Scientist: This site on a Paenibacillus transglycosylase mixes oily side chains with charged and polar ones, spread over helices, strands and loops. A nanobody has to cover the oily patches without burying polar groups that have no partner.

The target sequence is: MNGMPVKCDNCKGGFHIFVQHRRLEDSIEETYFECPYCQQHYPSFYTDTAVREKQRSITKLRERFDALKNPAKRDVLQERIEREQAEVKVLMDELKLKYKPV

The starting nanobody is: QVQLVETGGGLVQPGGSLRLSCTASGFPVSFYSMNWVRQAPGKGLEWLSSILGWGGPTLYADSVKGRFTISRDNAKNTLYLQMNSLQPDDTAVYFCAKSLDYDEFPTNLYWGQGTQVTVSS

A model of the two together, with the target as the first chain:
């Protein structure tokens, strides 16, 4: 089983998370999961095209980090990755405020 | 090579607070989704909270929202769980867990040894 075990707050059933995606408006995607027993919806986060492009860029930087052996170069790259992750977090926090359900 | 060591558990009265720490070795905590999971006596595992990698958000199970706060300190390579308003049914072994991949949501986890939290008057 790939997903983490959780209890549904609505029906108290135990299940493993299965992550799903759906398109909202324009380029907005919601990542969520549902209880398989009562269908309670659990939104996790929202992305747009700009966020997804940055996430792909960060992934490439992490792959380069894994390949680097020089400790000083690894430290510099780690700091860059962390800065880019912080920028993404700001953008994603704004999307969550805008699109989260009531 | 990869190690996760949880500390900060103990005995606390109902309504009390504890801060759990998870110190990581062998990888930067900033790069991966990091998670807190617990196991109460005689029960299965229960996911509590995640702080996602690649700039993703913090996530909480509804049972702990408003009471627990996940955070990490990249300089100390340490994950935290601040637990407030603890009740007897929060009694459990608490585990820190690292995702194996850079996934949006953790699918496979590497687990720490756990730390016991007991909430009792």
């Amino acid at each position: 089983m790939n997903g983490m075990p959780v209890k549904c707050d609505n029906c108290k059933g135990g299940f493993h998370i299965f992550v799903q995606h759906r398109r909202l408006e324009d380029s907005i995607e919601e990542t969520y999961f549902e209880c398989p027993y009562c269908q309670q919806h659990y939104p996790s986060f929202y992305t747009d095209t700009a966020v997804r492009e940055k996430q792909r860029s960060i992934t490439k930087l992490r792959e380069r980090f894994d390949a680097l052996k020089n400790p000083a170069k690894r430290d510099v790259l780690q700091e860059r990755i962390e800065r880019e992750q912080a920028e993404v977090k700001v953008l994603m926090d704004e999307l969550k405020l805008k699109y989260k359900p009531v | 090579q990869v190690q996760l060591v949880e500390t900060g558990g103990g005995l606390v009265q109902p309504g009390g607070s504890l801060r759990l720490s998870c110190t990581a070795s062998g990888f930067p905590v900033s790069f991966y989704s990091m998670n807190w999971v617990r196991q109460a006596p005689g029960k299965g595992l229960e996911w509590l909270s995640s702080i996602l990698g690649w700039g993703g958000p913090t996530l909480y199970a509804d049972s702990v929202k408003g009471r627990f706060t996940i955070s990490r300190d990249n300089a100390k390579n340490t994950l935290y769980l601040q637990m407030n308003s603890l009740q007897p049914d929060d009694t459990a072994v608490y585990f820190c867990a690292k995702s194996l991949d850079y996934d949006e949501f953790p699918t496979n986890l590497y687990w720490g040894q756990g730390t016991q939290v007991t909430v009792s008057s």

Colleague: The structures are computed and every binding outcome is inferred from them, with nothing measured. Numbering runs sequentially along each chain, without an antibody scheme. The binder's CDR1 loop lies against the target's helices, CDR2 spans helices and a strand, and CDR3 and the framework reach the strands and N-terminal segment. Each candidate is made from the incumbent, the best design so far, and compared with it.

Scientist: What does the binder mutation Phe31Trp do in CDR1?

Colleague: It underperforms badly in silico. Phe31 nestles among target Arg62, Phe65, Gln78 and Ile81, with a backbone hydrogen bond to Arg62. With tryptophan, no reliable binding arrangement emerges, perhaps because the larger ring does not fit.

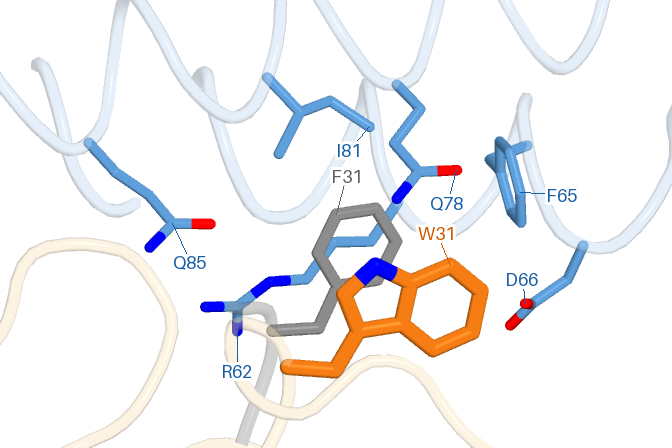
Phe31Trp, with the old side chain gray, the new one orange, and target residues including Arg62, Phe65 and Ile81 blue. The close-ups each come from a single predicted structure, whose polar contacts are dashed; some don't hold up in repeat predictions, and the text doesn't count them.

Scientist: And Gly55Ser in CDR2 with Asn108Phe in CDR3?

Colleague: Predicted binding is greatly reduced. Gly55 grazes target Gln85 and Lys89, while Asn108 brushes target Asn2. Both mutations add bulk, but the candidate cannot be placed with confidence, and either could be responsible.

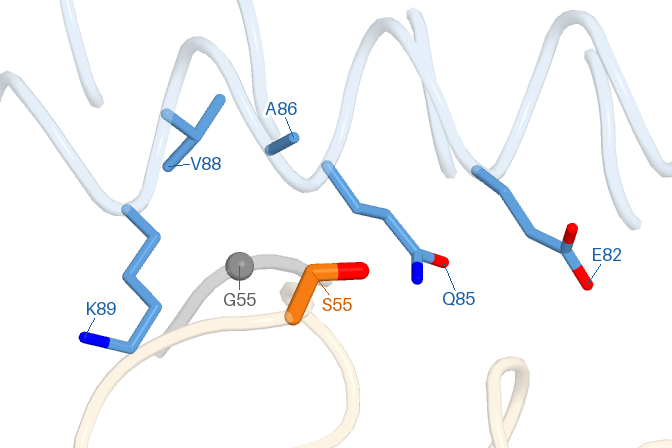
Gly55Ser overlaid on the earlier pose, near target Gln85 and Lys89.

Scientist: What about Trp54Leu in CDR2?

Colleague: It outperforms the start in silico and becomes the incumbent. Tryptophan lies against target Phe45, Gln55 and Met92. Leucine instead meets target Gln55, Ile58 and Arg62, and gains a backbone hydrogen bond to Gln55. The smaller, still hydrophobic side chain may let the loop settle against that helix.

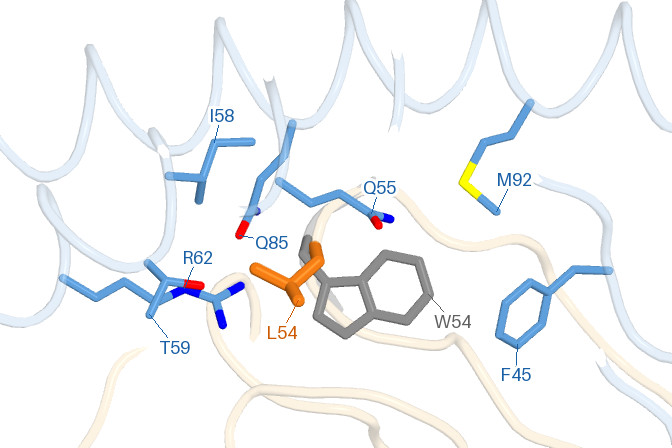
Trp54Leu with target Phe45, Gln55, Ile58, Arg62 and Met92.

Scientist: With Leu54 in place, how does Phe31Glu fare alongside Phe105Tyr in CDR3?

Colleague: The pair is far inferior by the score, with no dependable pose. Glutamate puts a charge where Phe31 meets target Phe65 and Ile81, and tyrosine adds a hydroxyl where Phe105 covers target Ile17 and Val19. Either could spoil a nonpolar contact.

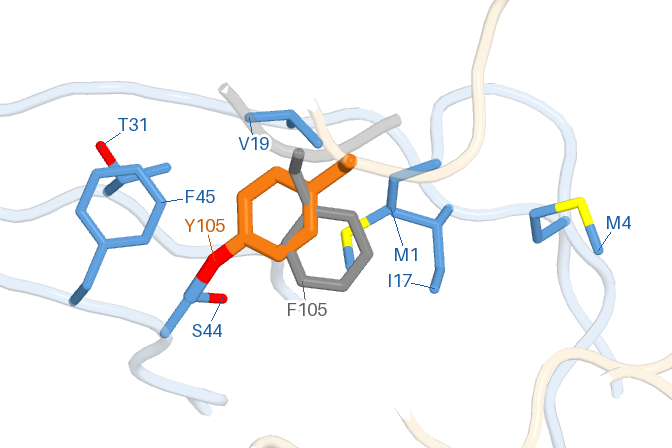
Phe105Tyr with target Ile17, Val19 and Ser44.

Scientist: What about Gly53Ala and Gly55Asn, both in CDR2?

Colleague: Predicted binding is sharply reduced. Gly53 skims target Arg62, and Gly55 skims target Gln85, Val88, Lys89 and Met92. Glycine permits tight turns and close approach, and either mutation might hinder these, though the new complex is too uncertain to tell.

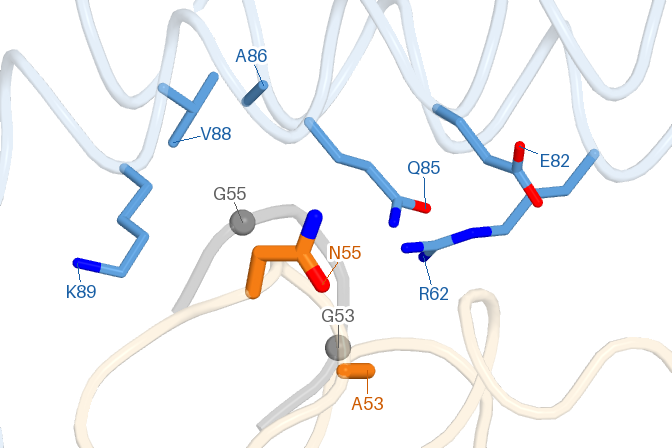
Gly53Ala and Gly55Asn with target Arg62, Gln85 and Lys89.

Scientist: And Gly53Arg with Gly56Phe in the same loop?

Colleague: This candidate underperforms heavily in silico and finds no convincing placement. Arginine could be repelled by target Arg62, while phenylalanine could crowd target Met92, which Gly56 only just reaches.

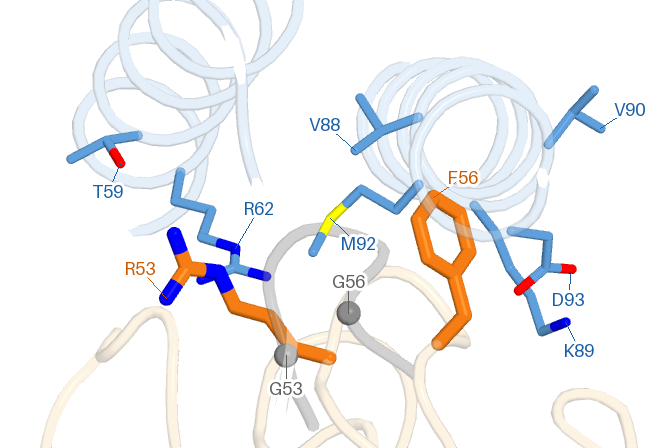
Gly53Arg and Gly56Phe overlaid on the earlier pose, near target Arg62 and Met92.

Scientist: What does Gly55Thr do alone?

Colleague: By the score it is far inferior. The light contact with the target helix around Val88 gives way to an unresolved pose, so replacing this glycine is enough to do the damage. The site may lack room, or the turn may need glycine's backbone angles.

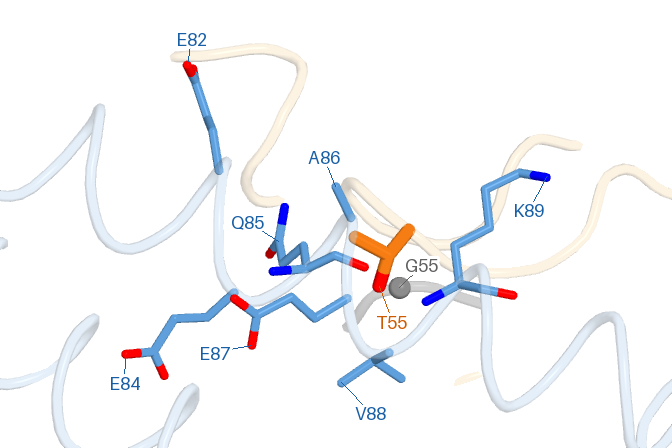
Gly55Thr overlaid on the earlier pose, near target Gln85, Val88 and Lys89.

Scientist: How about Pro57Glu in CDR2?

Colleague: Predicted binding is reduced. Proline rests on target Phe45 in the incumbent, whereas glutamate forms a salt bridge with target Lys96. Meanwhile, binder Leu54 loses its hydrogen bond to target Gln55, and binder Asn74 leaves target Glu82. Proline's rigidity may be worth more than the charge pair.

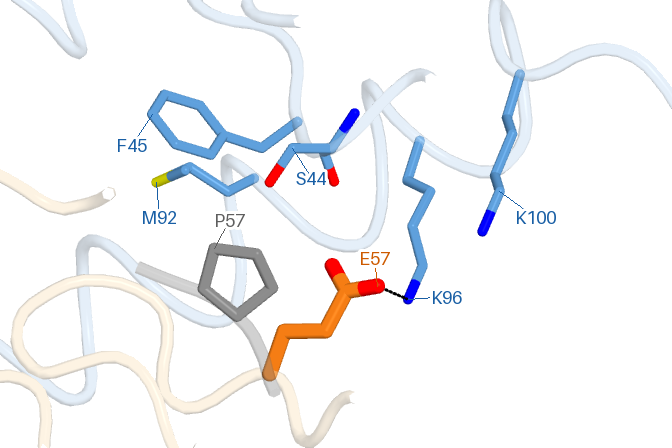
Pro57Glu with target Phe45 and Lys96.

Scientist: And Gly55Lys?

Colleague: It underperforms severely in silico, leaving no trustworthy pose. Glycine sits near target Lys89, so repulsion is possible, but neutral threonine also fares badly, which suggests size or backbone shape.

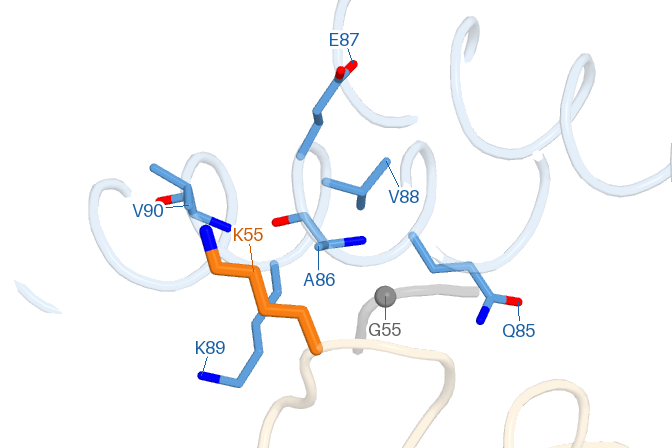
Gly55Lys overlaid on the earlier pose, near target Val88 and Lys89.

Scientist: What happens with Phe31Ser plus Pro57Glu?

Colleague: Predicted binding is much reduced, and the placement is uncertain. Serine cannot fill the ring's space beside target Phe65 and Ile81, which plausibly compounds the cost of Pro57Glu.

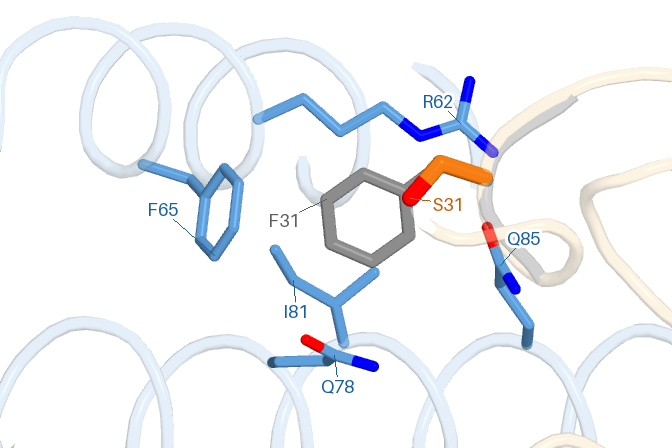
Phe31Ser overlaid on the earlier pose, near target Phe65 and Ile81.

Scientist: How about Ser50Trp in CDR2 with Asn108Met?

Colleague: The candidate is far inferior by the score. Neither original residue touches the target steadily, nor does the tryptophan. Met108 reaches target Met4 and binder Leu45 gains target Pro5, but Leu54 loses its bond to target Gln55 and Phe105 leaves target Ile17. The added packing may come at the expense of loop positioning.

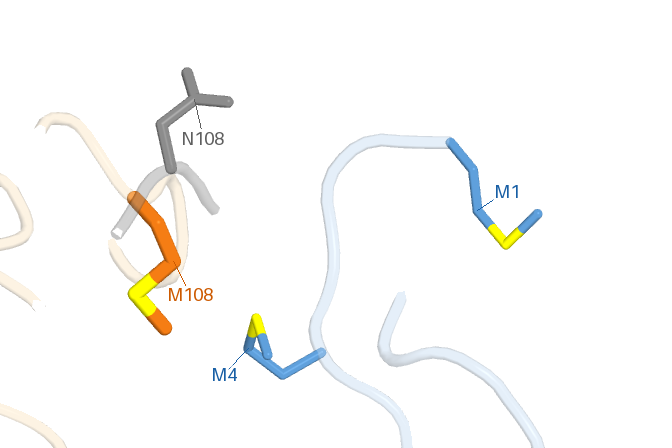
Asn108Met with target Met1 and Met4.

Scientist: And Asn108Asp by itself?

Colleague: Predicted binding is essentially unchanged. Aspartate touches target Met1 where asparagine has no consistent partner, but contact with a probably mobile chain end seems to add little. The incumbent keeps Asn108.

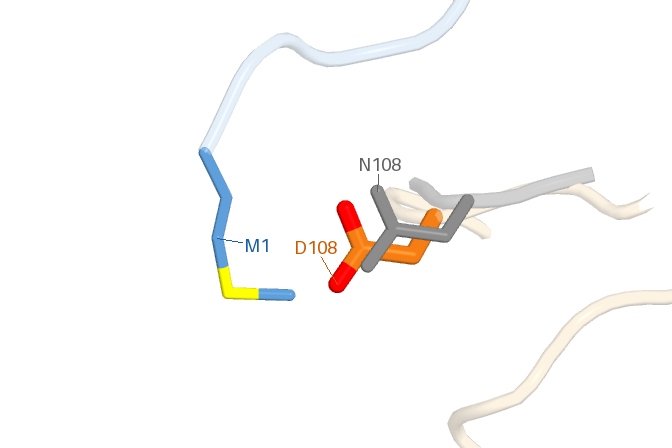
Asn108Asp with target Met1.

Scientist: What about Gly53Ala with Asp103His in CDR3?

Colleague: This pair is superior by the score, and both join Leu54 in the incumbent. Position 53 trades a faint contact with target Arg62 for one with Gln85, and binder Leu54 gains a backbone hydrogen bond to that glutamine. Position 103 has no steady partner before or after. Alanine might steady the loop, or removing a charge might help, but neither mutation is isolated. Alanine's acceptance here does cast suspicion on Gly55Asn in the earlier pairing.

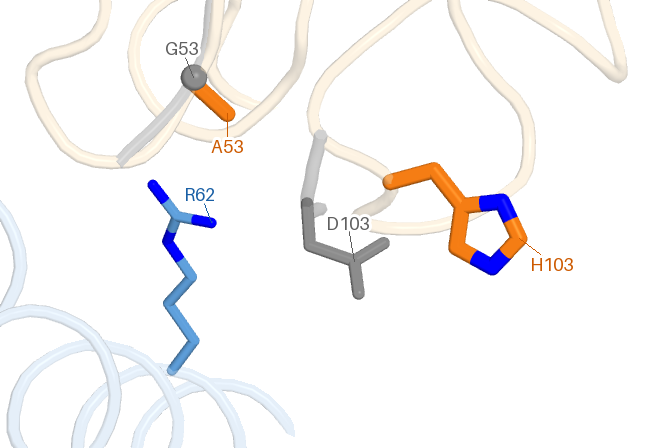
Gly53Ala and Asp103His with target Arg62.

Scientist: On that background, what does Gly55Arg do?

Colleague: It underperforms by a wide margin in silico. The binder adopts a different pose, with arginine hydrogen bonding to the backbone of target His41 and lying against Tyr42 and Pro101. These contacts replace glycine's approach to the helix, suggesting that the original arrangement cannot accommodate arginine.

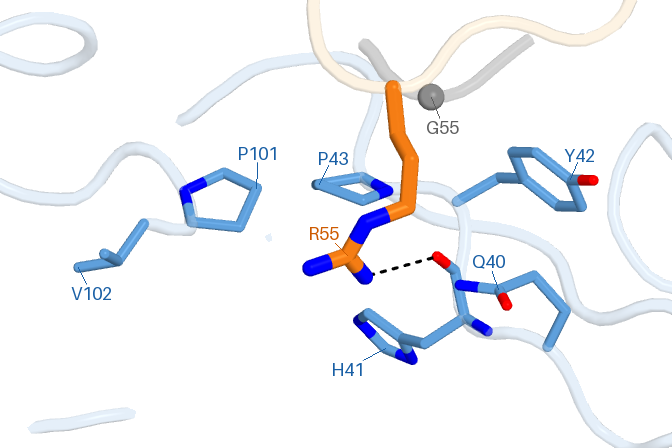
Gly55Arg with the old binder overlaid on the new pose, near target His41, Tyr42 and Pro101.

Scientist: And Val29Ile in CDR1 with Pro57Glu?

Colleague: Predicted binding is greatly reduced. Neither residue at 29 makes lasting contact. Glu57 gives up target Phe45 for salt bridges with Lys96 and Lys100, while binder Leu54 loses both backbone hydrogen bonds and its contact with target Ile58. That resembles Pro57Glu alone, though isoleucine may contribute.

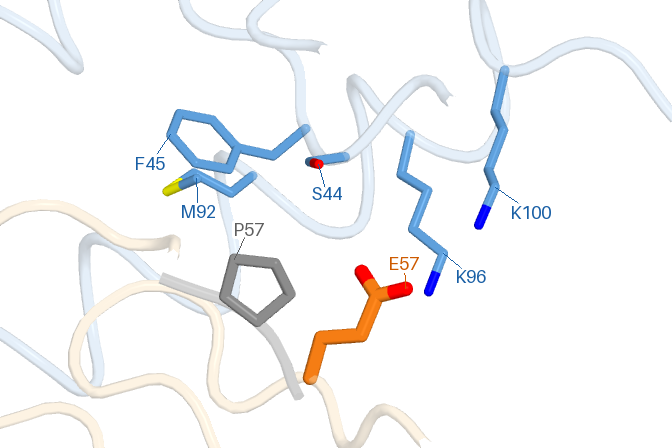
Pro57Glu with target Phe45, Lys96 and Lys100.

Scientist: How does Gly55Lys fare with Leu59Asp in CDR2?

Colleague: It is far inferior by the score, with no credible pose. Lysine at 55 is already costly alone, so the effect of replacing Leu59, which rests on target Ser44, cannot be separated.

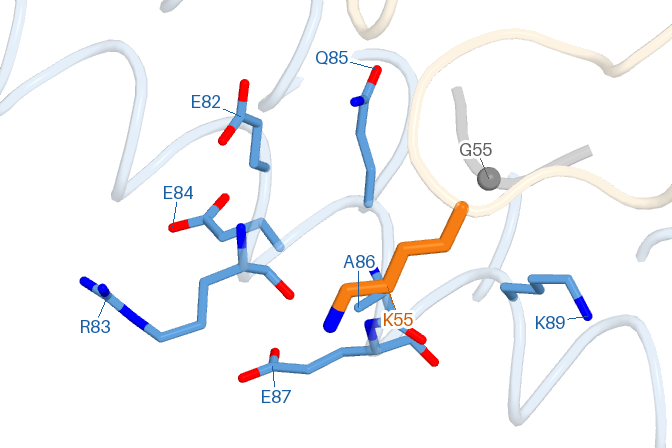
Gly55Lys overlaid on the earlier pose, near target Gln85 and Lys89.

Scientist: What about Pro28Asn in CDR1 with Gly55Asn?

Colleague: Together they underperform drastically in silico, and the complex is poorly defined. Pro28 leans on target Phe65 and Gln78, which polar asparagine may cover less well, but losing Gly55 could explain the whole result.

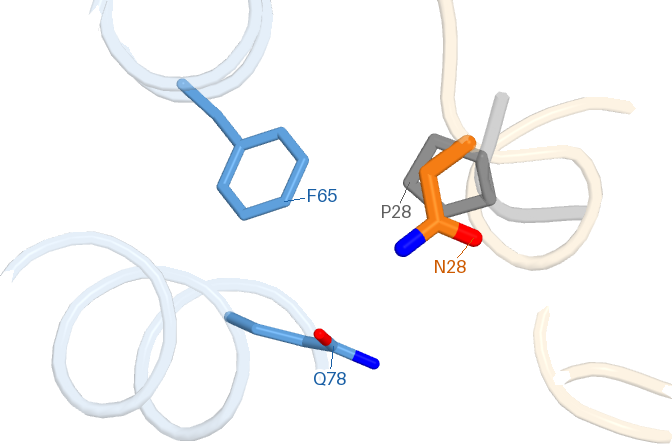
Pro28Asn with target Phe65 and Gln78.

Scientist: And Leu59Gln?

Colleague: Predicted binding is reduced. Glutamine still meets target Ser44, so the local contact does not explain it. Binder Leu54 loses its hydrogen bond to target Gln85, hinting at a shift along CDR2.

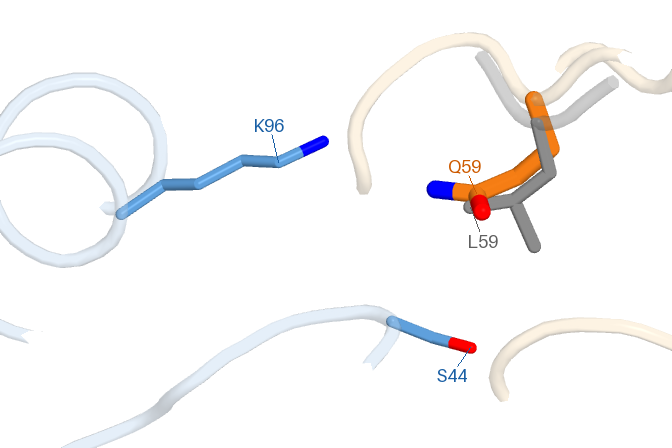
Leu59Gln with target Ser44 and Lys96.

Scientist: What does Glu104Asp do in CDR3?

Colleague: It is about level with the incumbent by the score and is not kept. Both acids merely brush target His21, so shortening the side chain seems to matter little.

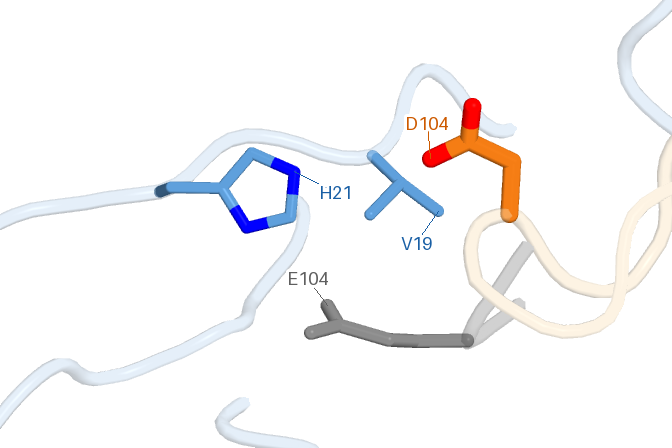
Glu104Asp with the old binder overlaid on the new pose, near target Val19 and His21.

Scientist: Which design is best overall?

Colleague: The one carrying Gly53Ala, Trp54Leu and Asp103His. It far outperforms the start in silico, although confidence in its predicted interface is only moderate.

Its sequence is: QVQLVETGGGLVQPGGSLRLSCTASGFPVSFYSMNWVRQAPGKGLEWLSSILALGGPTLYADSVKGRFTISRDNAKNTLYLQMNSLQPDDTAVYFCAKSLDYHEFPTNLYWGQGTQVTVSS

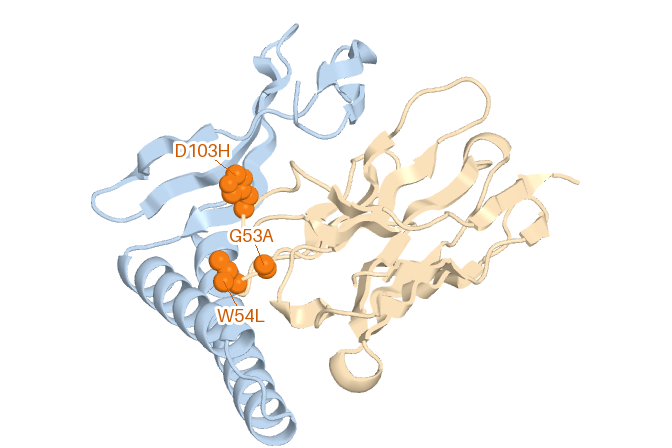
The final complex, with the target pale blue, the binder pale orange, and the Gly53Ala, Trp54Leu and Asp103His side chains as orange spheres.

Scientist: So what does this target want from a binder?

Colleague: The predictions favor a compact CDR2. That means leucine at 54 against target Ile58, with backbone hydrogen bonds to target Gln55 and Gln85, glycine at 55, proline at 57 on target Phe45, and leucine at 59 on target Ser44. Binder Ala53 and His103 are favored as a pair.

In CDR1 they favor phenylalanine at 31, among target Arg62, Phe65, Gln78 and Ile81. The best design also keeps Pro28 on target Phe65, Ser30 hydrogen bonded to target Glu82, Phe105 on target Ile17 and Val19, and Trp47, Pro106 and Leu109 around target Met4, though no candidate tests these individually.

The predictions argue against adding a side chain at 55, enlarging the ring at 31 and, less certainly, making 31 polar. They also disfavor new salt bridges or peripheral packing that come at the cost of the backbone hydrogen bonds at Leu54.